Biochemist: An arginine projects from a helix at this site, offering both a charge and a long stem to pack against. It belongs to our target, citrate lyase holo-[acyl-carrier protein] synthase from Fusobacteriota.

The target sequence is: MINPMDILDARENRAYLQEELIKKFNLPLLVIRANYPGIDKNNEVTKYIIEIMYETILSYISPINIKKIDSFEGIVYLLSIDTSPAVLKKSAVDMETTHPLGRLVDIDILDLNNHTLSRTDLGSPPRRCFICSSPAHNCVRSKKHSLEEILKHIENKVSDYKNLTADHTDRYK

The starting minibinder is: SDKKYYRAFKELFAKYEEKFKKSIDLRKLAMSYFKYIVDPDLTEKEREELLKEIREIVKNSKF

Co-folded model of the target and the binder:
């Protein structure tokens, strides 16, 4: 049984590490986590999502330092990157919006003052619900979508992505 | 920068520990509220409204 306190403790420990890395490298920090609802956040689905999106980030950005955490909040990558926070945030929003798995991750950019940049600071709209066009926090308040519905939606997106990128057995044609 | 909300939720889970032990749905709901409260795109007013809501839900639950 996963205790919510274990997830909160893991997140709090990560917050201290984030401050330490920013201080140590004096660089902005990119933090990527799976955006997976519920209390079971470290599983084969979330690991797949994170590894795909982590590799996507590396195709655009060359970090100076990489830290990987494996905890109750799932796999988290922390990247120290010698690029302005505004440029990093724009890239993060672009990846979250355009990549087929982009809705399934949260890519946070922390500046040198340990402040997390927001989409609205850049004039971008807040994130939508996984399933409908409503702002995501409004769906949780109204209980419009069950956890099971959201998880099935996520599993379908992952399955569709795997099919899109899989080699075909008929390559000998 | 979200330290006050971490403390608020730790206090909530401690204060109503028996209710949370008895209801996985209440635990899941509280964690969903926390996830959105710490979202950097919410205003402080929205965060306080969500915190007020989940406190009332947990307080008034019958578990």
């Amino acid at each position: 049984m996963i205790n919510p306190m274990d997830i909160l403790d893991a997140r709090e420990n990560r917050a201290y590490l984030q401050e330490e890395l920013i201080k140590k490298f004096n660089l902005p920090l990119l933090v990527i986590r799976a955006n997976y609802p519920g209390i079971d956040k470290n599983n084969e689905v979330t690991k797949y999502i994170i590894e795909i999106m982590y590799e996507t980030i590396l195709s655009y950005i060359s970090p100076i330092n990489i830290k990987k955490i494996d905890s109750f909040e799932g796999i988290v990558y922390l990247l120290s990157i010698d690029t302005s926070p505004a440029v990093l945030k724009k890239s993060a929003v672009d990846m979250e919006t355009t990549h087929p798995l982009g809705r399934l991750v949260d890519i946070d950019i922390l500046d040198l003052n340990n402040h997390t940049l927001s989409r609205t600071d850049l004039g971008s709209p807040p994130r939508r619900c996984f399933i409908c066009s409503s702002p995501a926090h409004n769906c949780v308040r109204s209980k419009k979508h069950s956890l099971e519905e959201i998880l099935k939606h996520i599993e379908n997106k992952v399955s569709d992505y795997k099919n899109l990128t899989a080699d075909h057995t008929d390559r000998y044609k | 920068s979200d330290k006050k909300y971490y403390r608020a939720f730790k206090e909530l889970f401690a204060k109503y520990e028996e209710k949370f032990k008895k209801s996985i749905d209440l635990r899941k709901l509280a964690m969903s509220y926390f996830k959105y409260i710490v979202d950097p795109d919410l205003t402080e007013k929205e965060r306080e409204e969500l915190l007020k809501e989940i406190r009332e839900i947990v307080k008034n639950s019958k578990f």

Structural biologist: That arginine is target R11. All structures and outcomes here come from prediction, not measurement. Each candidate is compared with the parent sequence, the best so far.

Biochemist: Binder K3 grazes target Y16 and E19, Y6 hydrogen-bonds to target R11 and packs against it and E12, and L42 meets target H137. What happens with K3R+Y6F+L42F?

Structural biologist: Predicted binding stays put, so the parent stands. R3 pairs with target E19, F6 keeps only the R11 packing, and F42 still meets H137. Gains and losses may cancel.

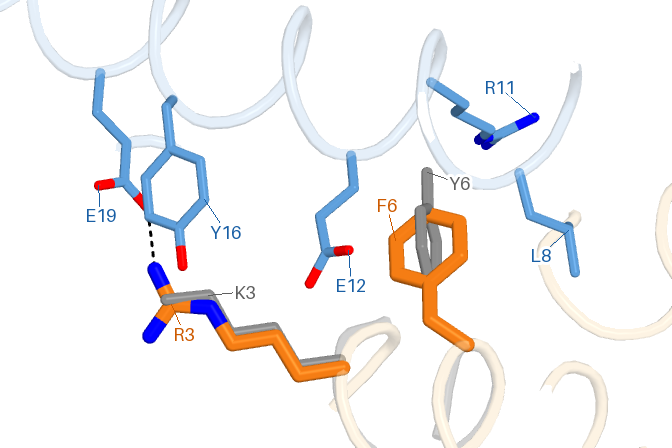
Y6F and K3R, old side chains gray and new orange, with target R11, E12 and E19 in blue. Only one of the repeated predictions is pictured each time, with dashes for its possible hydrogen bonds; the description keeps to bonds found in a majority of the models.

Biochemist: In helix 2, K35 hydrogen-bonds to target N35 and pairs with D106. Summarise the consequence of K35I.

Structural biologist: Reduced predicted binding. No reliable pose emerges, but isoleucine cannot make either polar interaction, which may explain it.

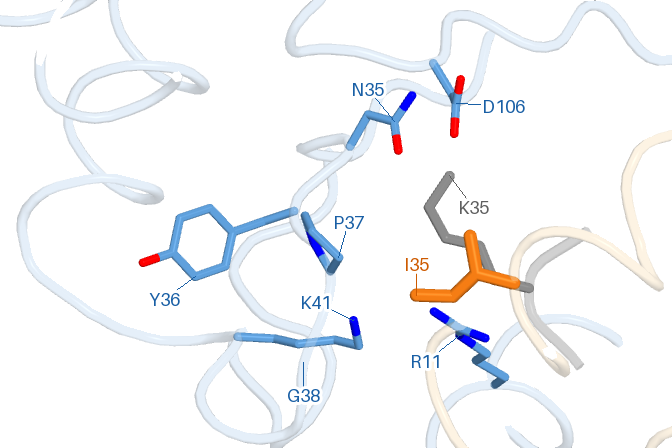
K35I near target N35, K41 and D106.

Biochemist: Binder Y36 lies against target A136, H137 and V140. In helix 3, E46 brushes target H137 and E53 pairs with target R141. Is Y36W+E46Q+E53Q bad news?

Structural biologist: Yes, modelled binding falls. The pose is uncertain, and no single replacement can be blamed.

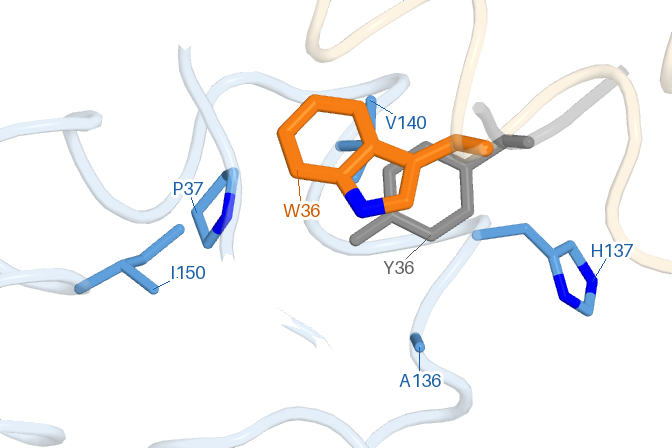
Y36W near target A136, H137 and V140.

Biochemist: Back in helix 1, Y6 contacts target R11 and E12. What happens with Y6I?

Structural biologist: Predicted binding rises sharply, making this the parent sequence. I6 packs against both without the hydrogen bond, and binder D2 gains a salt bridge to R11. A compact hydrophobe may let that arginine settle better than a ring does.

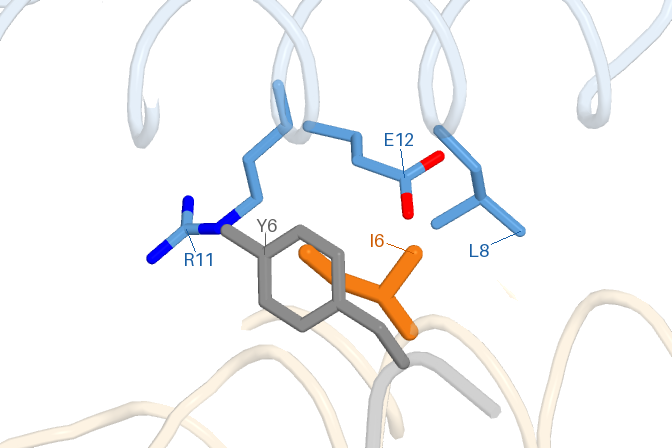
Y6I beside target L8, R11 and E12.

Biochemist: Summarise the effect of I6R, replacing that isoleucine against target R11 and E12.

Structural biologist: Greatly reduced predicted binding. R6 touches only E12, the pose shifts, and binder K3 loses a salt bridge to target E19. Repulsion from R11 is a plausible cause.

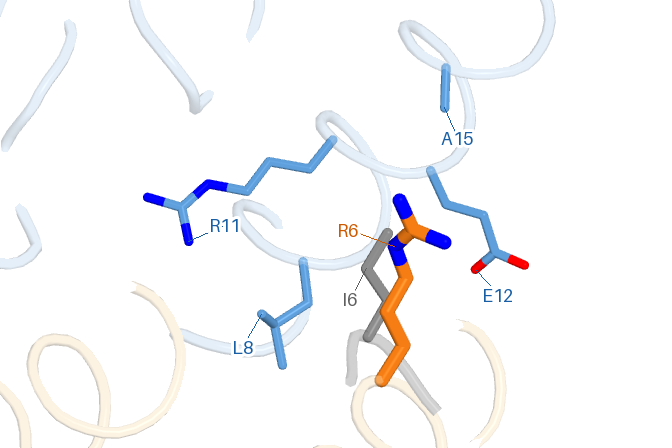
I6R beside target R11, E12 and A15.

Biochemist: E53 packs and pairs with target R141. Is E53W bad news?

Structural biologist: Neither good nor bad in the predictions, so E53 stays. Tryptophan keeps the packing, while binder E49 picks up a salt bridge to R141, perhaps compensating.

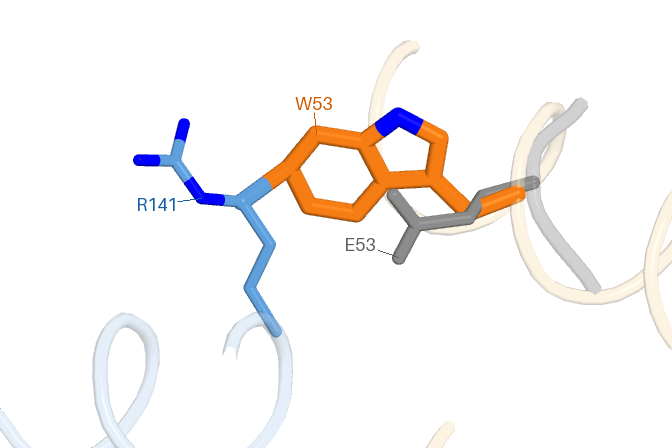
E53W beside target R141.

Biochemist: F13 rests on target P4 and L8, L29 skims target V140, and E53 holds target R141. What happens with F13H+L29F+E53L?

Structural biologist: Computed binding drops steeply, with no dependable pose. Polar histidine may suit the P4 and L8 patch poorly, though its effect isn't isolated.

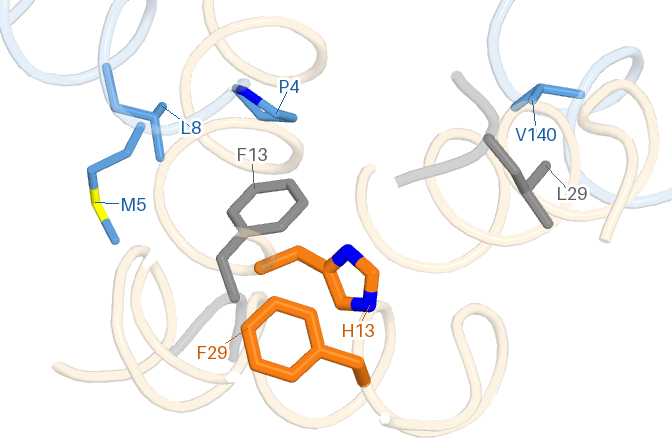
F13H and L29F laid onto the parent's pose, near target P4, L8 and V140.

Biochemist: Y33, in helix 2, leans on target V140. Sum up Y33A.

Structural biologist: Reduced binding is expected. Alanine scarcely reaches V140, suggesting that the ring provides useful hydrophobic cover.

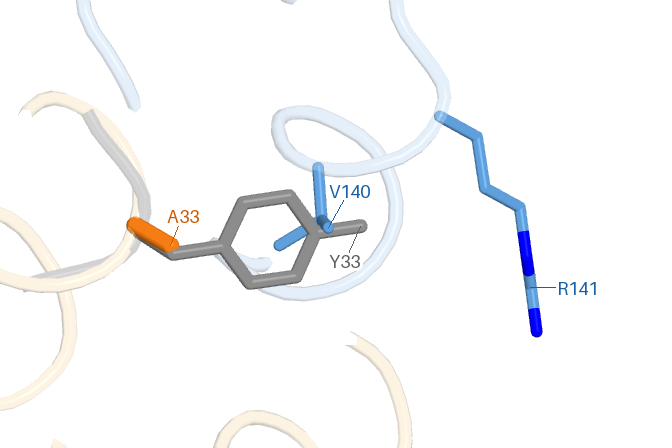
Y33A near target V140 and R141.

Biochemist: K35 still engages target N35 and D106. Is K35D bad news?

Structural biologist: No, predicted binding improves, and it joins the parent sequence. D35 pairs with target K41 and hydrogen-bonds to the backbone of G38, which binder M31 now also touches. Given the isoleucine result, this position seems to need polar partners, with aspartate finding the better set.

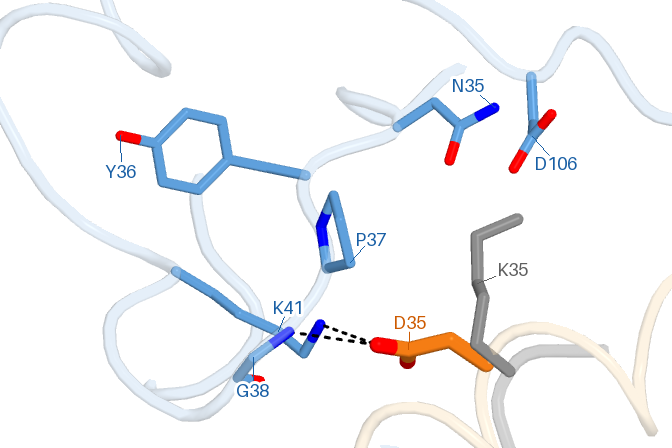
K35D near target G38, K41 and D106.

Biochemist: K3 now packs against target Y16 and pairs with E19. What happens with K3E?

Structural biologist: Modelled binding holds level, and K3 remains. Glutamate makes no lasting target contact, so those interactions appear dispensable.

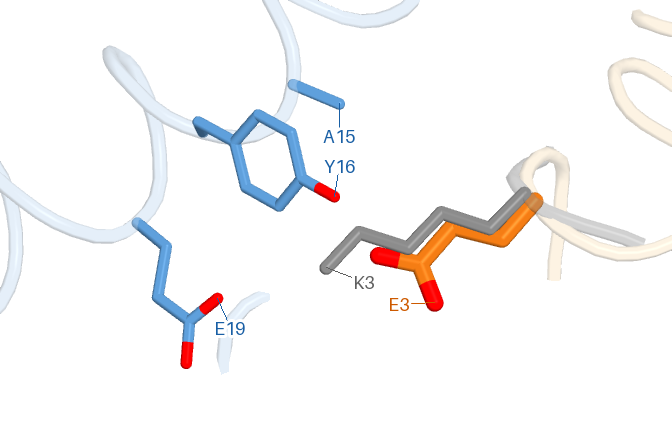
K3E near target Y16 and E19.

Biochemist: S32, in helix 2, hardly reaches target P37, G38 and L147. Summarise the consequence of S32L.

Structural biologist: Essentially unaltered predicted binding, so it isn't kept. Leucine packs against target P37, V140 and L147, but binder D25 approaches target E148, and repulsion may offset the gain.

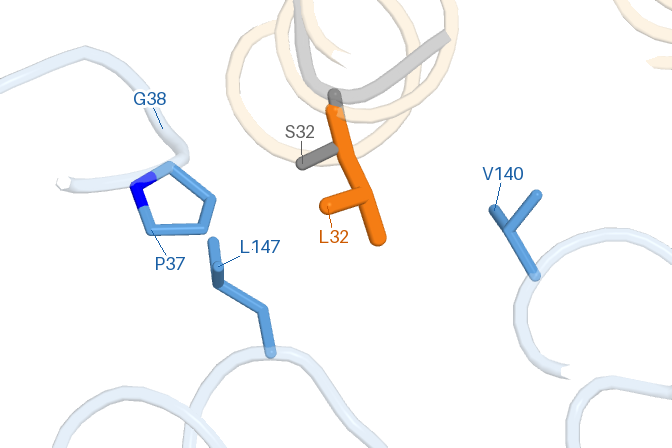
S32L among target P37, V140 and L147.

Biochemist: Binder Y36 currently covers target A136 and V140. Is Y36E bad news?

Structural biologist: No, it is predicted to be neutral, and the parent stands. Glutamate touches both plus target H137, so the ring seems unnecessary.

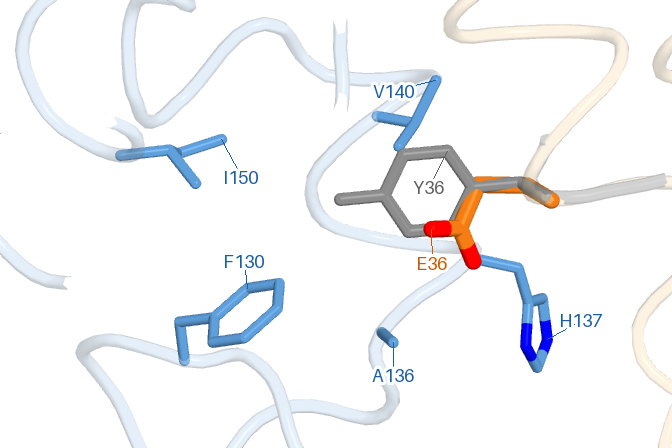
Y36E near target A136, H137 and V140.

Biochemist: F9 grazes target L8, loop residue L42 meets target H137, and E49 pairs with target R141. What happens with F9V+L42G+E49N?

Structural biologist: Predicted binding falls a long way. V9 packs against L8, but G42 and N49 lose their partners. Those losses, a floppier loop or poorer packing within the binder could each contribute.

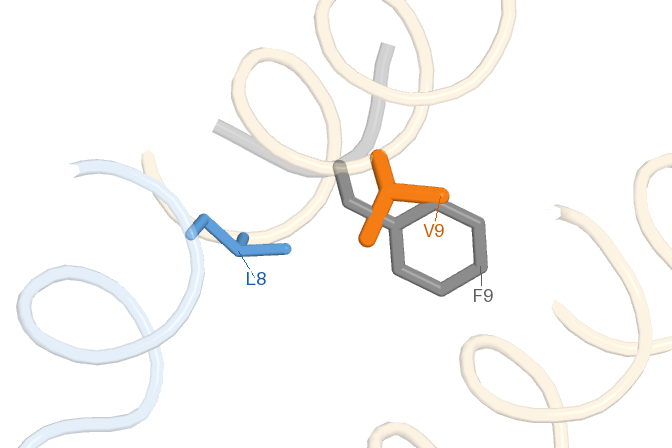
F9V beside target L8.

Biochemist: In the loop, D41 hydrogen-bonds to the backbone of target R119 and packs against R119 and P126. Sum up D41W.

Structural biologist: Reduced computed binding. Tryptophan spreads across target R119, T120, P126 and R127, but the hydrogen bond goes, and binder P40 leaves target T116. Extra surface apparently cannot replace that polar anchor.

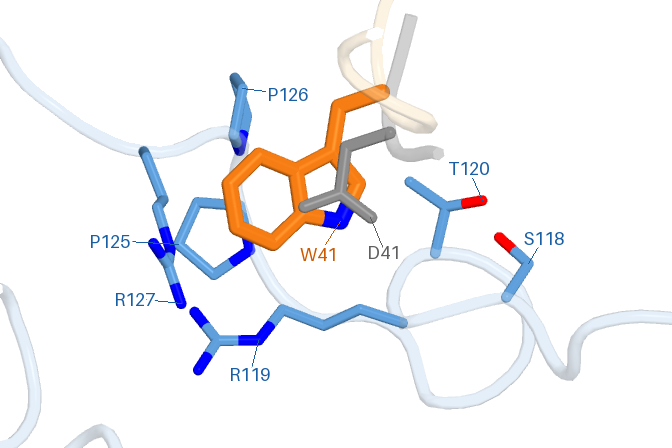
D41W among target R119, T120, P126 and R127.

Biochemist: Along helix 2, K28 lies on target I39 and L147, S32 skims target P37, G38 and L147, and Y36 covers target A136 and V140. Is K28N+S32N+Y36A bad news?

Structural biologist: No, it's good news for predicted binding, and all three enter the parent sequence. N28 and N32 hydrogen-bond to the target backbone at I39 and G38 respectively, while A36 touches target H137. Short amides plausibly suit that loop's exposed backbone, although the credit belongs to the set.

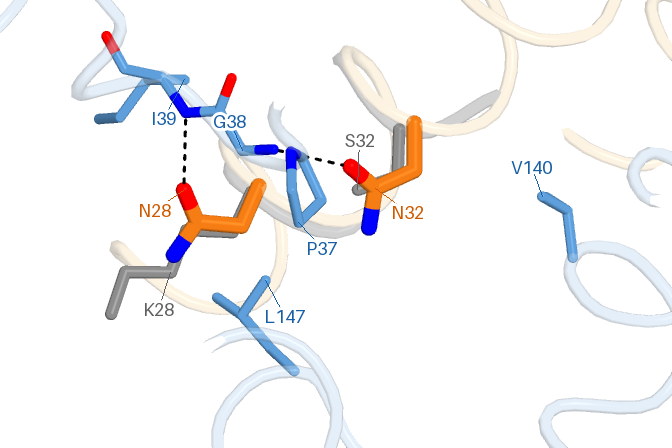
K28N and S32N near target G38, I39 and L147.

Biochemist: I6 sits against target R11 and E12, F13 against target P4 and L8, and L50 against target R141. What happens with I6V+F13W+L50G?

Structural biologist: Modelled binding goes down sharply. V6 loses R11, W13 leaves L8 to lie on target N3, P4 and M5, and G50 hardly reaches R141. Binder D2 and F34 also lose R11, though D35 gains it. Eroded packing may be responsible, but the replacements can't be separated.

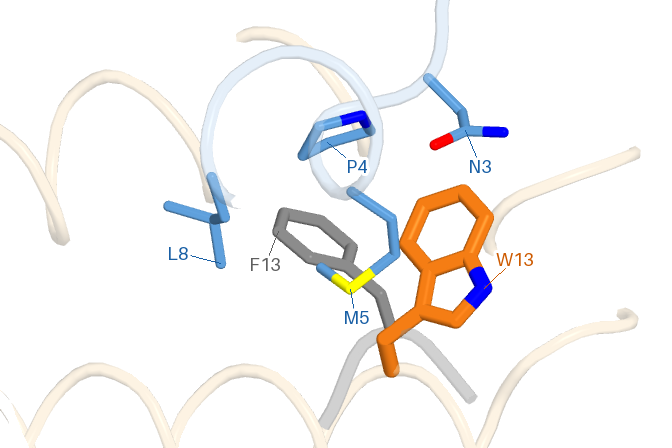
F13W near target N3, P4, M5 and L8.

Biochemist: Which candidate ranks highest overall?

Structural biologist: The one carrying Y6I+K28N+S32N+K35D+Y36A. It is predicted to bind far better than the start, with a confidently modelled interface.

Its sequence is: SDKKYIRAFKELFAKYEEKFKKSIDLRNLAMNYFDAIVDPDLTEKEREELLKEIREIVKNSKF

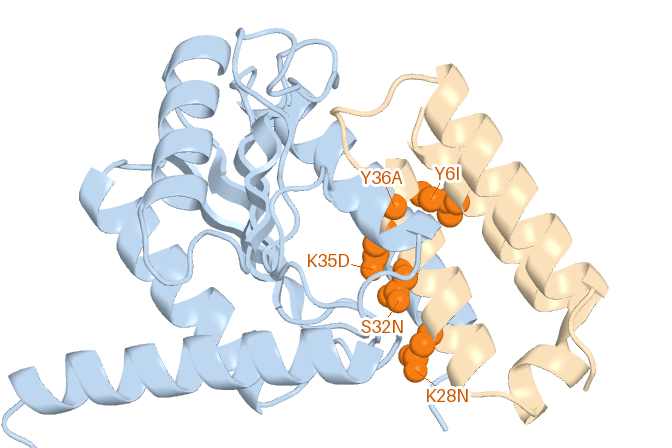
The final complex, target pale blue and binder pale orange, with side chains that differ from the start as orange spheres.

Biochemist: What does this target want from a binder?

Structural biologist: Against the target helix bearing R11, the predictions favor a compact hydrophobe, isoleucine, at binder position 6, with D2 supplying a countercharge. Binder F13, M31 and F34 cover the nonpolar patch of target P4, I7 and L8, and binder K10 pairs with target D9 and E12, though none of these four is tested alone.

At the target loop from G38 to K41, they favor short polar side chains: aspartate at binder position 35 and, as a group, asparagines at 28 and 32 with alanine at 36. They also favor keeping binder Y33 on target V140 and binder D41 on the R119 backbone. Binder positions 3, 36 and 53 appear more tolerant.

They disfavor arginine at 6, isoleucine at 35, alanine at 33 and tryptophan at 41. Combinations that replace F13 or put glycine at 42 or 50 also fare badly, although the individual causes remain uncertain.